# Variants of a minibinder against a Bacillales acyl-CoA hydrolase

The target is an acyl-CoA hydrolase from Bacillales.

Target sequence: MHRSVEREEPNPTAHARQAPGAKPCRESRVVKTRLIFPKDTNRHGTLFGGELMRDIDDVAAIAAMRHSRRQVVTASIDSIDFLRPIAQNDAITLEAFVTWTGTTSMEVFVKVIAEDMLSGEREVAATAFATFVALDDAMCPAPVPPVYPETEEERLLYDGAPERVAERKRRKEKSRAFARLFEIGRRDG

Starting binder sequence: SEIERLVRQIQESNDAPYQARAAERLLAEMRRLAEEHDDFDFELAVDVVEARFRRLRRENAGDPARLSQAARDAASALGTLYAYHLAQ

Modelled complex:
């Protein structure tokens, strides 16, 4: 099999951007900003991890819904990297967009930026990946449009997705095997 | 195919316990297909259908008509997923 470079055609990655019905990552982009109040924090004035996970799931679900224009169900919150604590009186900005799609599933990347409201200093406080399945009106899995990257960040996330998918599959297989060691009630009768 | 046969069996029957057992076998076949092709996206879609079917099976255990409908809905969803797989 011989391949040649043609002057009129973009590389194979550029052709993927033109797939019928494909949408750019930016079409799913969600931005949410809120203050961190004392009620959201522990005794040391840092944001509860559970509150942050809820914020992440909310913006990620919206991104998945924007991309698919369908209802969605969370299949997993795949990984969360907590890079620094988020303090009382910080504002957080969550930015989310779809980075990769299967036939009925979507991967969403979420970036959490903490801002010290007194100094104006900003830094990434957390990142996350979440996976959703789109649903039709009968609540059955339904196809989603392909996604394509436009920026360098989006391209790196897009190109890295096959490895992340393989990791998610491996983790799920290991979790099932581990769960069987701690069976609560027998399933085989 | 075995998948297409199971879908027909569920759709053509009015025997809810039989339809529910056939739906469980259909789910198992769809998982085998996902593993054979190393297709995690397809596996996740099958998981969604399974979770919904098993919930409805529990909720409608005493209602043959609703149980039959739950099995038919699962079969329809899995048949559609199978069609997507064949179109690849």

All structures and effects on binding here are computed, and none has been tested by experiment.

1. We begin with Ala45→Val + Asp47→Glu + Ala77→Ile in the binder. Predicted binding outlook: strongly negative. In the parent, our best design so far, Ala45 rests against the target's Pro141, Ala77 against its Cys140, and Asp47 forms a salt bridge with its Lys172. The variant cannot be placed reliably on the target. Branched side chains may crowd the target loop where the alanines sat, but we can't single out one substitution. We keep the starting design.

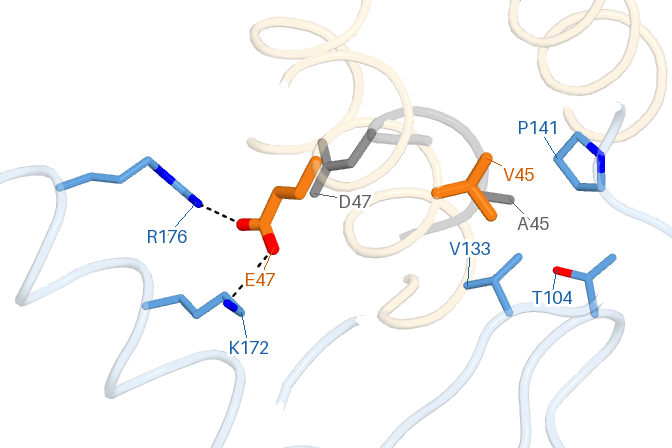
Asp47→Glu and Ala45→Val, with old side chains in gray, new ones in orange, and target residues including Pro141 and Lys172 in blue. These views use one predicted model apiece and draw its polar contacts as dashes; a bond that most other predictions lack is treated as absent in the text.

2. The predicted outcome of Phe40→Asp for engagement of the target is a loss. Phe40, on binder helix 3, lies against Val165, Arg168, Lys169 and Lys172 of a target helix. Aspartate keeps Val165 and forms a salt bridge with Arg168, but leaves both lysines, and the binder's Asp41 loses some contacts too. Lysine and arginine have long hydrocarbon stems, so this positive patch may suit a nonpolar partner better than a short acid. The parent stays.

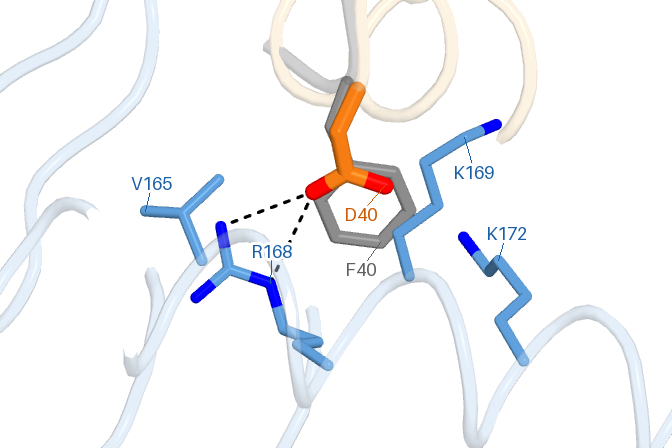
Phe40→Asp beside target Val165, Arg168, Lys169 and Lys172.

3. Here's my read on Tyr84→Trp: probably no real difference in modeled affinity. Tyr84, on binder helix 4, touches the target's Thr103 and Pro143. The larger ring keeps Pro143 and trades Thr103 for Thr104 and Ala142, while the binder's Leu44 loses touch with target Ala75. Gains and losses seem to cancel, and we keep tyrosine.

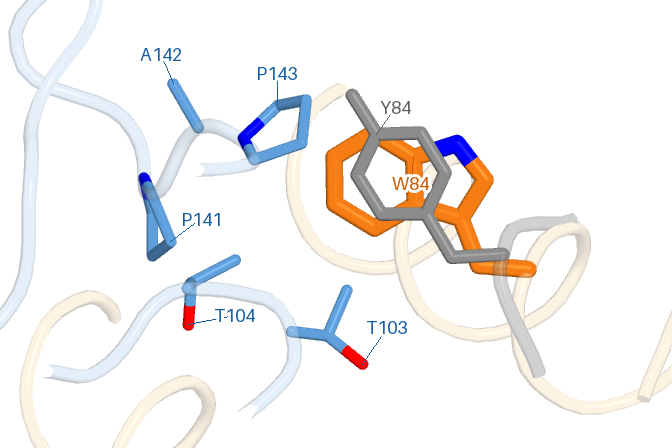
Tyr84→Trp with target Thr103, Thr104, Ala142 and Pro143.

4. Given Ala77→Phe, the model expects binding that is greatly diminished. Ala77, on binder helix 4, meets the target's Cys140 with just a methyl group, and with phenylalanine there, no dependable complex emerges. I infer that there is little room here, which would also fit the isoleucine in variant 1. Alanine stays.

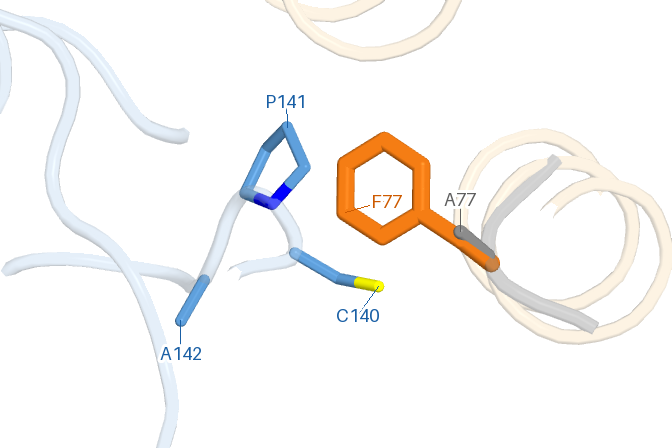
Ala77→Phe, overlaid on the parent's pose, near target Cys140, Pro141 and Ala142.

5. Next comes Phe40→Ile + Asp41→Glu + Asp47→Ala. Computed binding outlook: strongly negative. In the parent, Asp41 on helix 3 tucks against the target's Gly102 and Thr103, hydrogen-bonding to the backbone of Thr103, Thr104 and Ser105 and to the Ser105 side chain. Glutamate may be too long for that arrangement. But the binder also gives up its Phe40 ring and its Asp47 salt bridge, and the variant's position on the target is uncertain, so we can't apportion blame. We keep the parent.

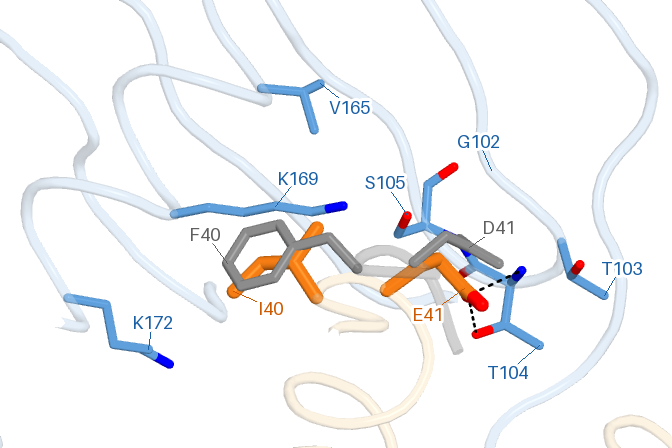
Asp41→Glu and Phe40→Ile with target Gly102 through Ser105, Val165, Lys169 and Lys172.

6. For Asp41→His + Leu44→His + Asp73→Ile, the predicted outcome is a large loss of binding. The parent's Leu44 sits against Ala75 on a target strand, and its Asp73 only grazes target Cys140. Again the model finds no convincing placement. Histidine is unlikely to reproduce the hydrogen bonds of Asp41, though either of the other substitutions could matter too. None is carried forward.

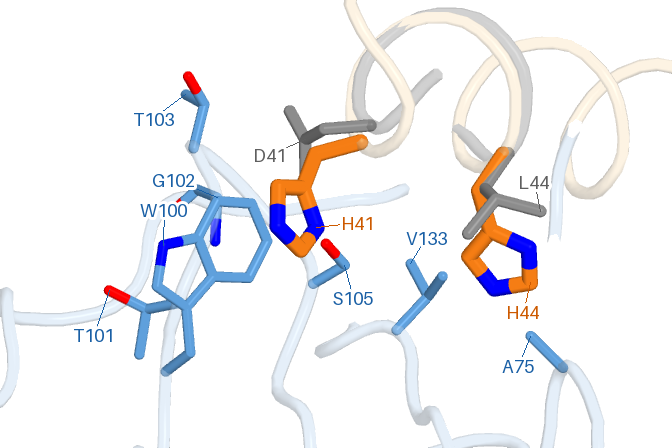
Asp41→His and Leu44→His, overlaid on the parent's pose, near target Ala75, Gly102, Thr103 and Ser105.

7. My read on Val49→Ala: probably a gain in predicted affinity. Both side chains reach the target's Pro141 from binder helix 3. With alanine, the binder's Ala45, Arg52 and Asp73 pick up contacts with target Thr104, Cys140 and Ala138, respectively. In exchange, binder Asp41 loses its packing against target Thr103 and its bond to the Thr104 backbone, and binder Glu43 loses its salt bridge to target Lys172. Perhaps the smaller side chain lets the binder settle closer to the loop around Pro141. This becomes the parent.

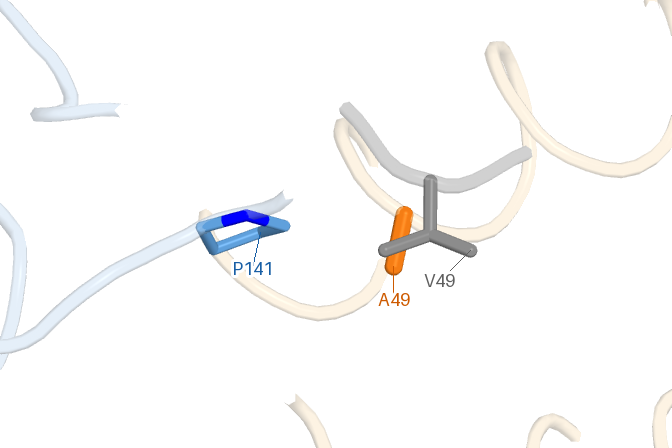
Val49→Ala beside target Pro141.

8. Given Phe40→Val + Arg52→His + Tyr84→Leu, the model expects binding that is essentially unaltered. On the target helix, Val40 reaches only Lys169. His52, on binder helix 3, keeps arginine's hydrogen bond to the target's Ala138 backbone and its contact with Met139, but not Cys140. Leu84 retains tyrosine's partners, while binder Thr80 parts from target Pro143. The contacts don't explain why this thinner interface does about as well. The parent is unchanged.

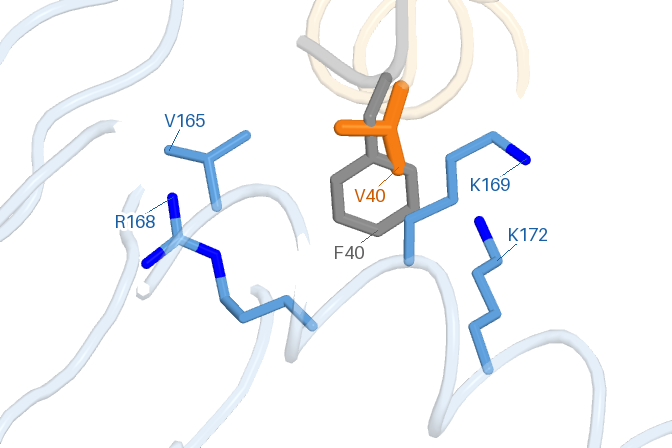
Phe40→Val with target Val165, Arg168, Lys169 and Lys172.

9. Now Phe40→Tyr. Predicted binding outlook: likely positive. Tyrosine lies against the same target residues as phenylalanine: Val165, Arg168, Lys169 and Lys172. A ring with a polar tip might suit those charged surroundings, but no new hydrogen bond appears, so the contacts leave the gain unexplained. We carry Tyr40 forward with Ala49.

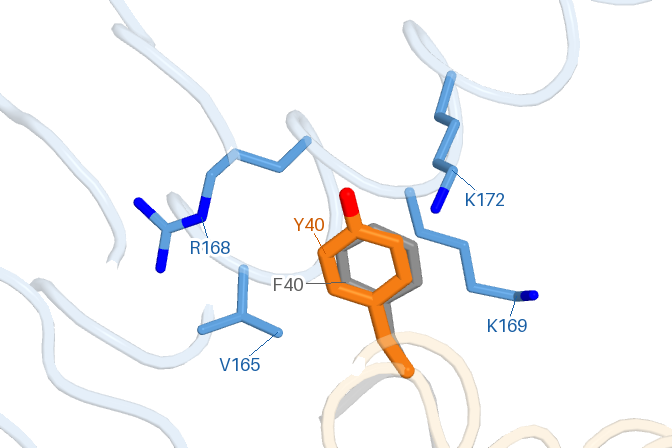
Phe40→Tyr against target Val165, Arg168, Lys169 and Lys172.

10. The computed outcome of Glu43→Trp for engagement of the target is a large loss. In this parent, Glu43 on helix 3 forms salt bridges with the target's Lys169 and Arg176. Tryptophan instead leans on target Lys172 and Arg176, and binder Asp47 loses its bridge to Lys172. At this position, packing apparently cannot replace charge pairing. Glutamate stays.

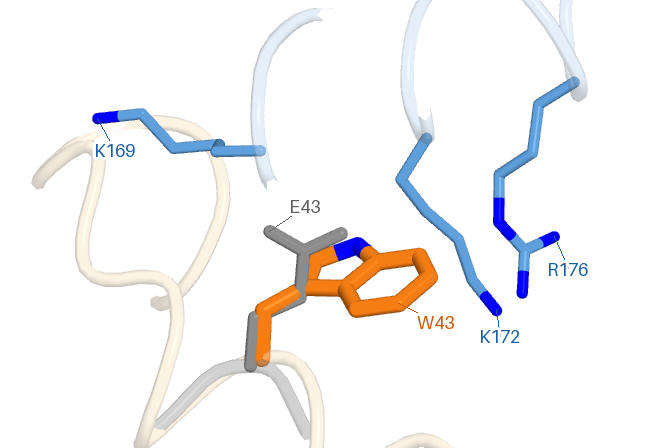
Glu43→Trp with target Lys169, Lys172 and Arg176.

11. Here's my read on Tyr84→Met: probably a large drop in modeled affinity. Methionine touches the target's Thr103 and Pro143 just as tyrosine does, so the contacts give no explanation. Its flexible chain may pack less firmly than tyrosine, tryptophan or the leucine in variant 8, but that is conjecture. We keep the parent.

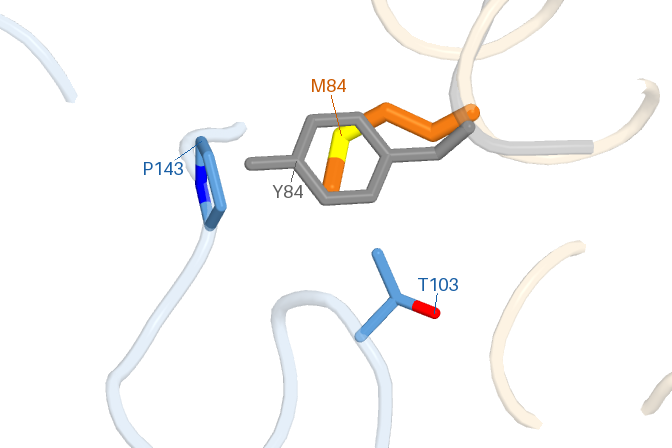
Tyr84→Met beside target Thr103 and Pro143.

12. Given Tyr40→Phe + Phe42→Leu + Arg66→Lys, we can expect improved binding, according to the model. Binder position 40 keeps its partners, and Asp41 regains its hydrogen bond to the target's Thr104 backbone. Positions 42 and 66, on binder helices 3 and 4, make no lasting target contact before or after. Yet they are all that separates this design from variant 7, so the pair seems to help indirectly, perhaps by adjusting how the helices sit. This is our new parent.

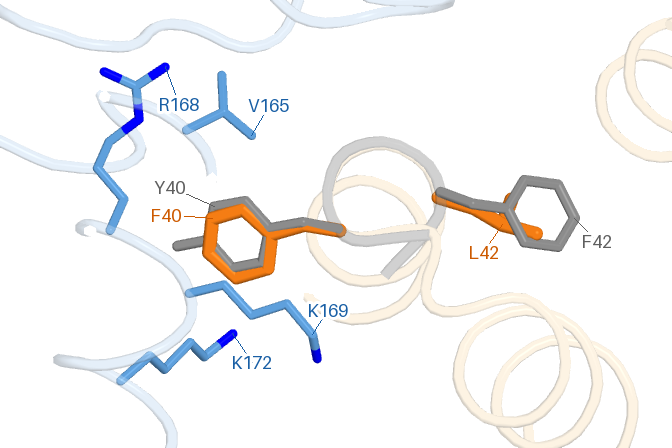
Tyr40→Phe and Phe42→Leu, with target Val165, Arg168, Lys169 and Lys172.

13. Take Arg52→Trp. Modeled binding outlook: likely negative. Tryptophan preserves the bond to the target's Ala138 backbone and the contact with Met139, but loses Cys140, and binder Asp41 again lets go of target Thr104. Histidine also lost Cys140 in variant 8, with no net cost in that combination, so tryptophan's bulk may be the trouble. Arginine stays.

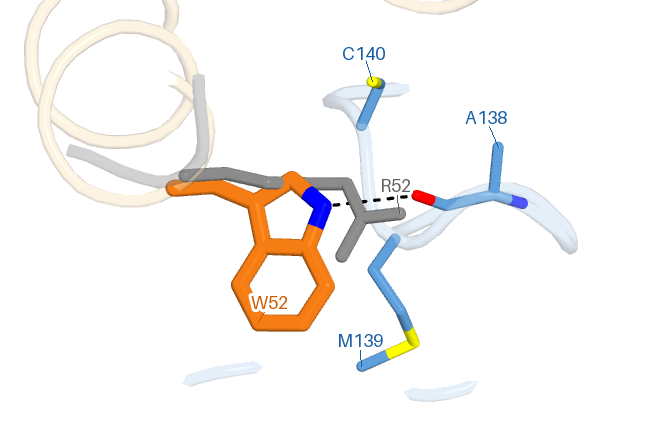
Arg52→Trp with target Ala138, Met139 and Cys140.

14. For Arg52→Ile + Thr80→Ile + Leu81→Met, the predicted outcome is a large loss of binding. Ile52 touches the target's Leu135 and Met139 but gives up Cys140 and the Ala138 hydrogen bond. On binder helix 4, Thr80 and Leu81 both rest on target Pro143 in the parent; Ile80 only brushes it, and Met81 shifts to Pro141 while keeping Thr104. Binder Asp41 gains a bond to target Thr103 but loses those to the Thr104 and Ser105 backbone, and binder Phe40 leaves target Val165. The disturbance is widespread, and no single cause is isolated. We keep the parent.

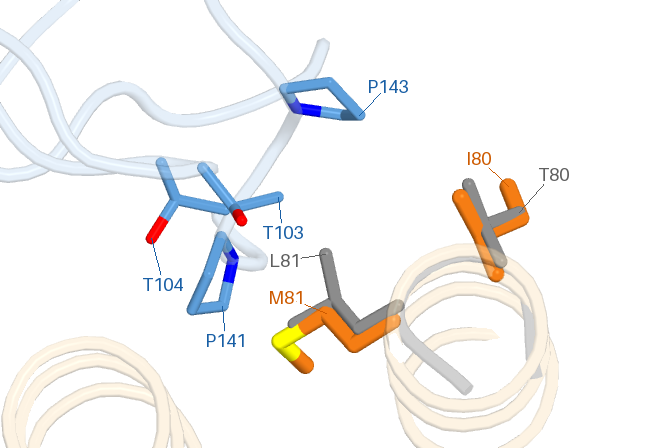
Leu81→Met and Thr80→Ile with target Thr103, Thr104, Pro141 and Pro143.

15. My read on Leu81→Asp: probably a steep fall in predicted affinity. Leucine nestles against the target's Thr104 and Pro143, linking two loops, whereas aspartate hardly reaches Thr104 and Pro141. The likely cost is lost nonpolar packing, along with a charge that has no partner on the target. Leucine stays.

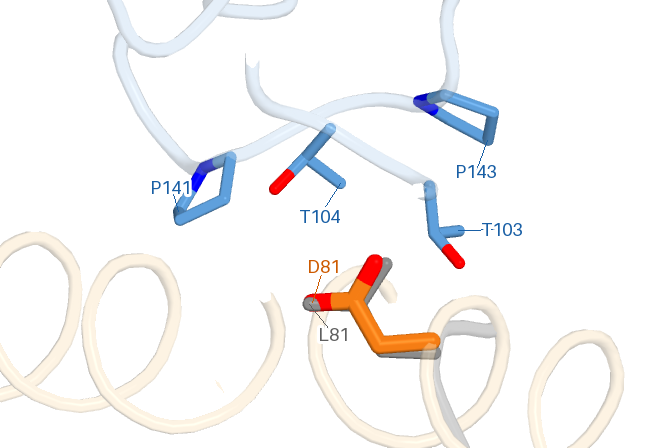
Leu81→Asp with target Thr103, Thr104, Pro141 and Pro143.

The best design overall is variant 12, which differs from the start by Phe42→Leu + Val49→Ala + Arg66→Lys. It is predicted to bind far better than the start, and its interface is modeled with confidence.

Its sequence: SEIERLVRQIQESNDAPYQARAAERLLAEMRRLAEEHDDFDLELAVDVAEARFRRLRRENAGDPAKLSQAARDAASALGTLYAYHLAQ

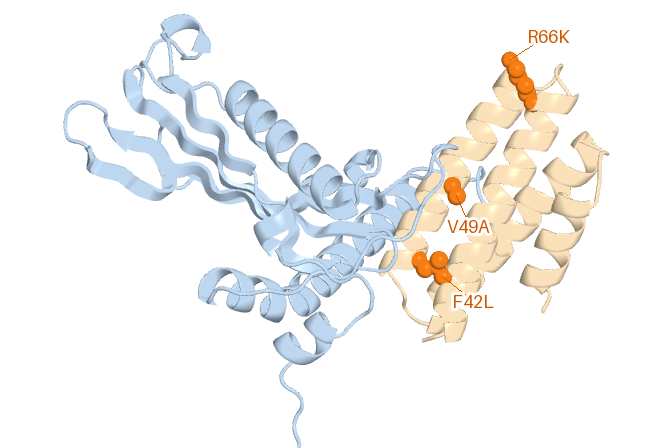
The whole final complex, with the target in pale blue, the binder in pale orange, and Phe42→Leu + Val49→Ala + Arg66→Lys as orange spheres.

So what does this target want? Along its positively charged helix, the predictions favor an aromatic ring at binder position 40, surrounded by acids: the binder's Asp38, Glu43 and Asp47 pair with target Lys169, Arg176 and Lys172. They also favor keeping binder Asp41 to hydrogen-bond with target Thr103 through Ser105, although we only see it replaced in combinations.

Facing the target loop from Ala138 to Pro143, the predictions favor small residues at binder positions 49 and 77, and possibly 45. The best design adds Val48 against target Val73, Val133 and Pro141, Arg52 reaching the target's Ala138 backbone, and Thr80, Leu81 and Tyr84 around its Pro143. Binder positions without direct contacts, such as 42 and 66 together, can matter as well.

In the binder, the predictions argue against bulk at 77, tryptophan at 43 or 52, methionine at 84, and aspartate at the packing positions 40 and 81.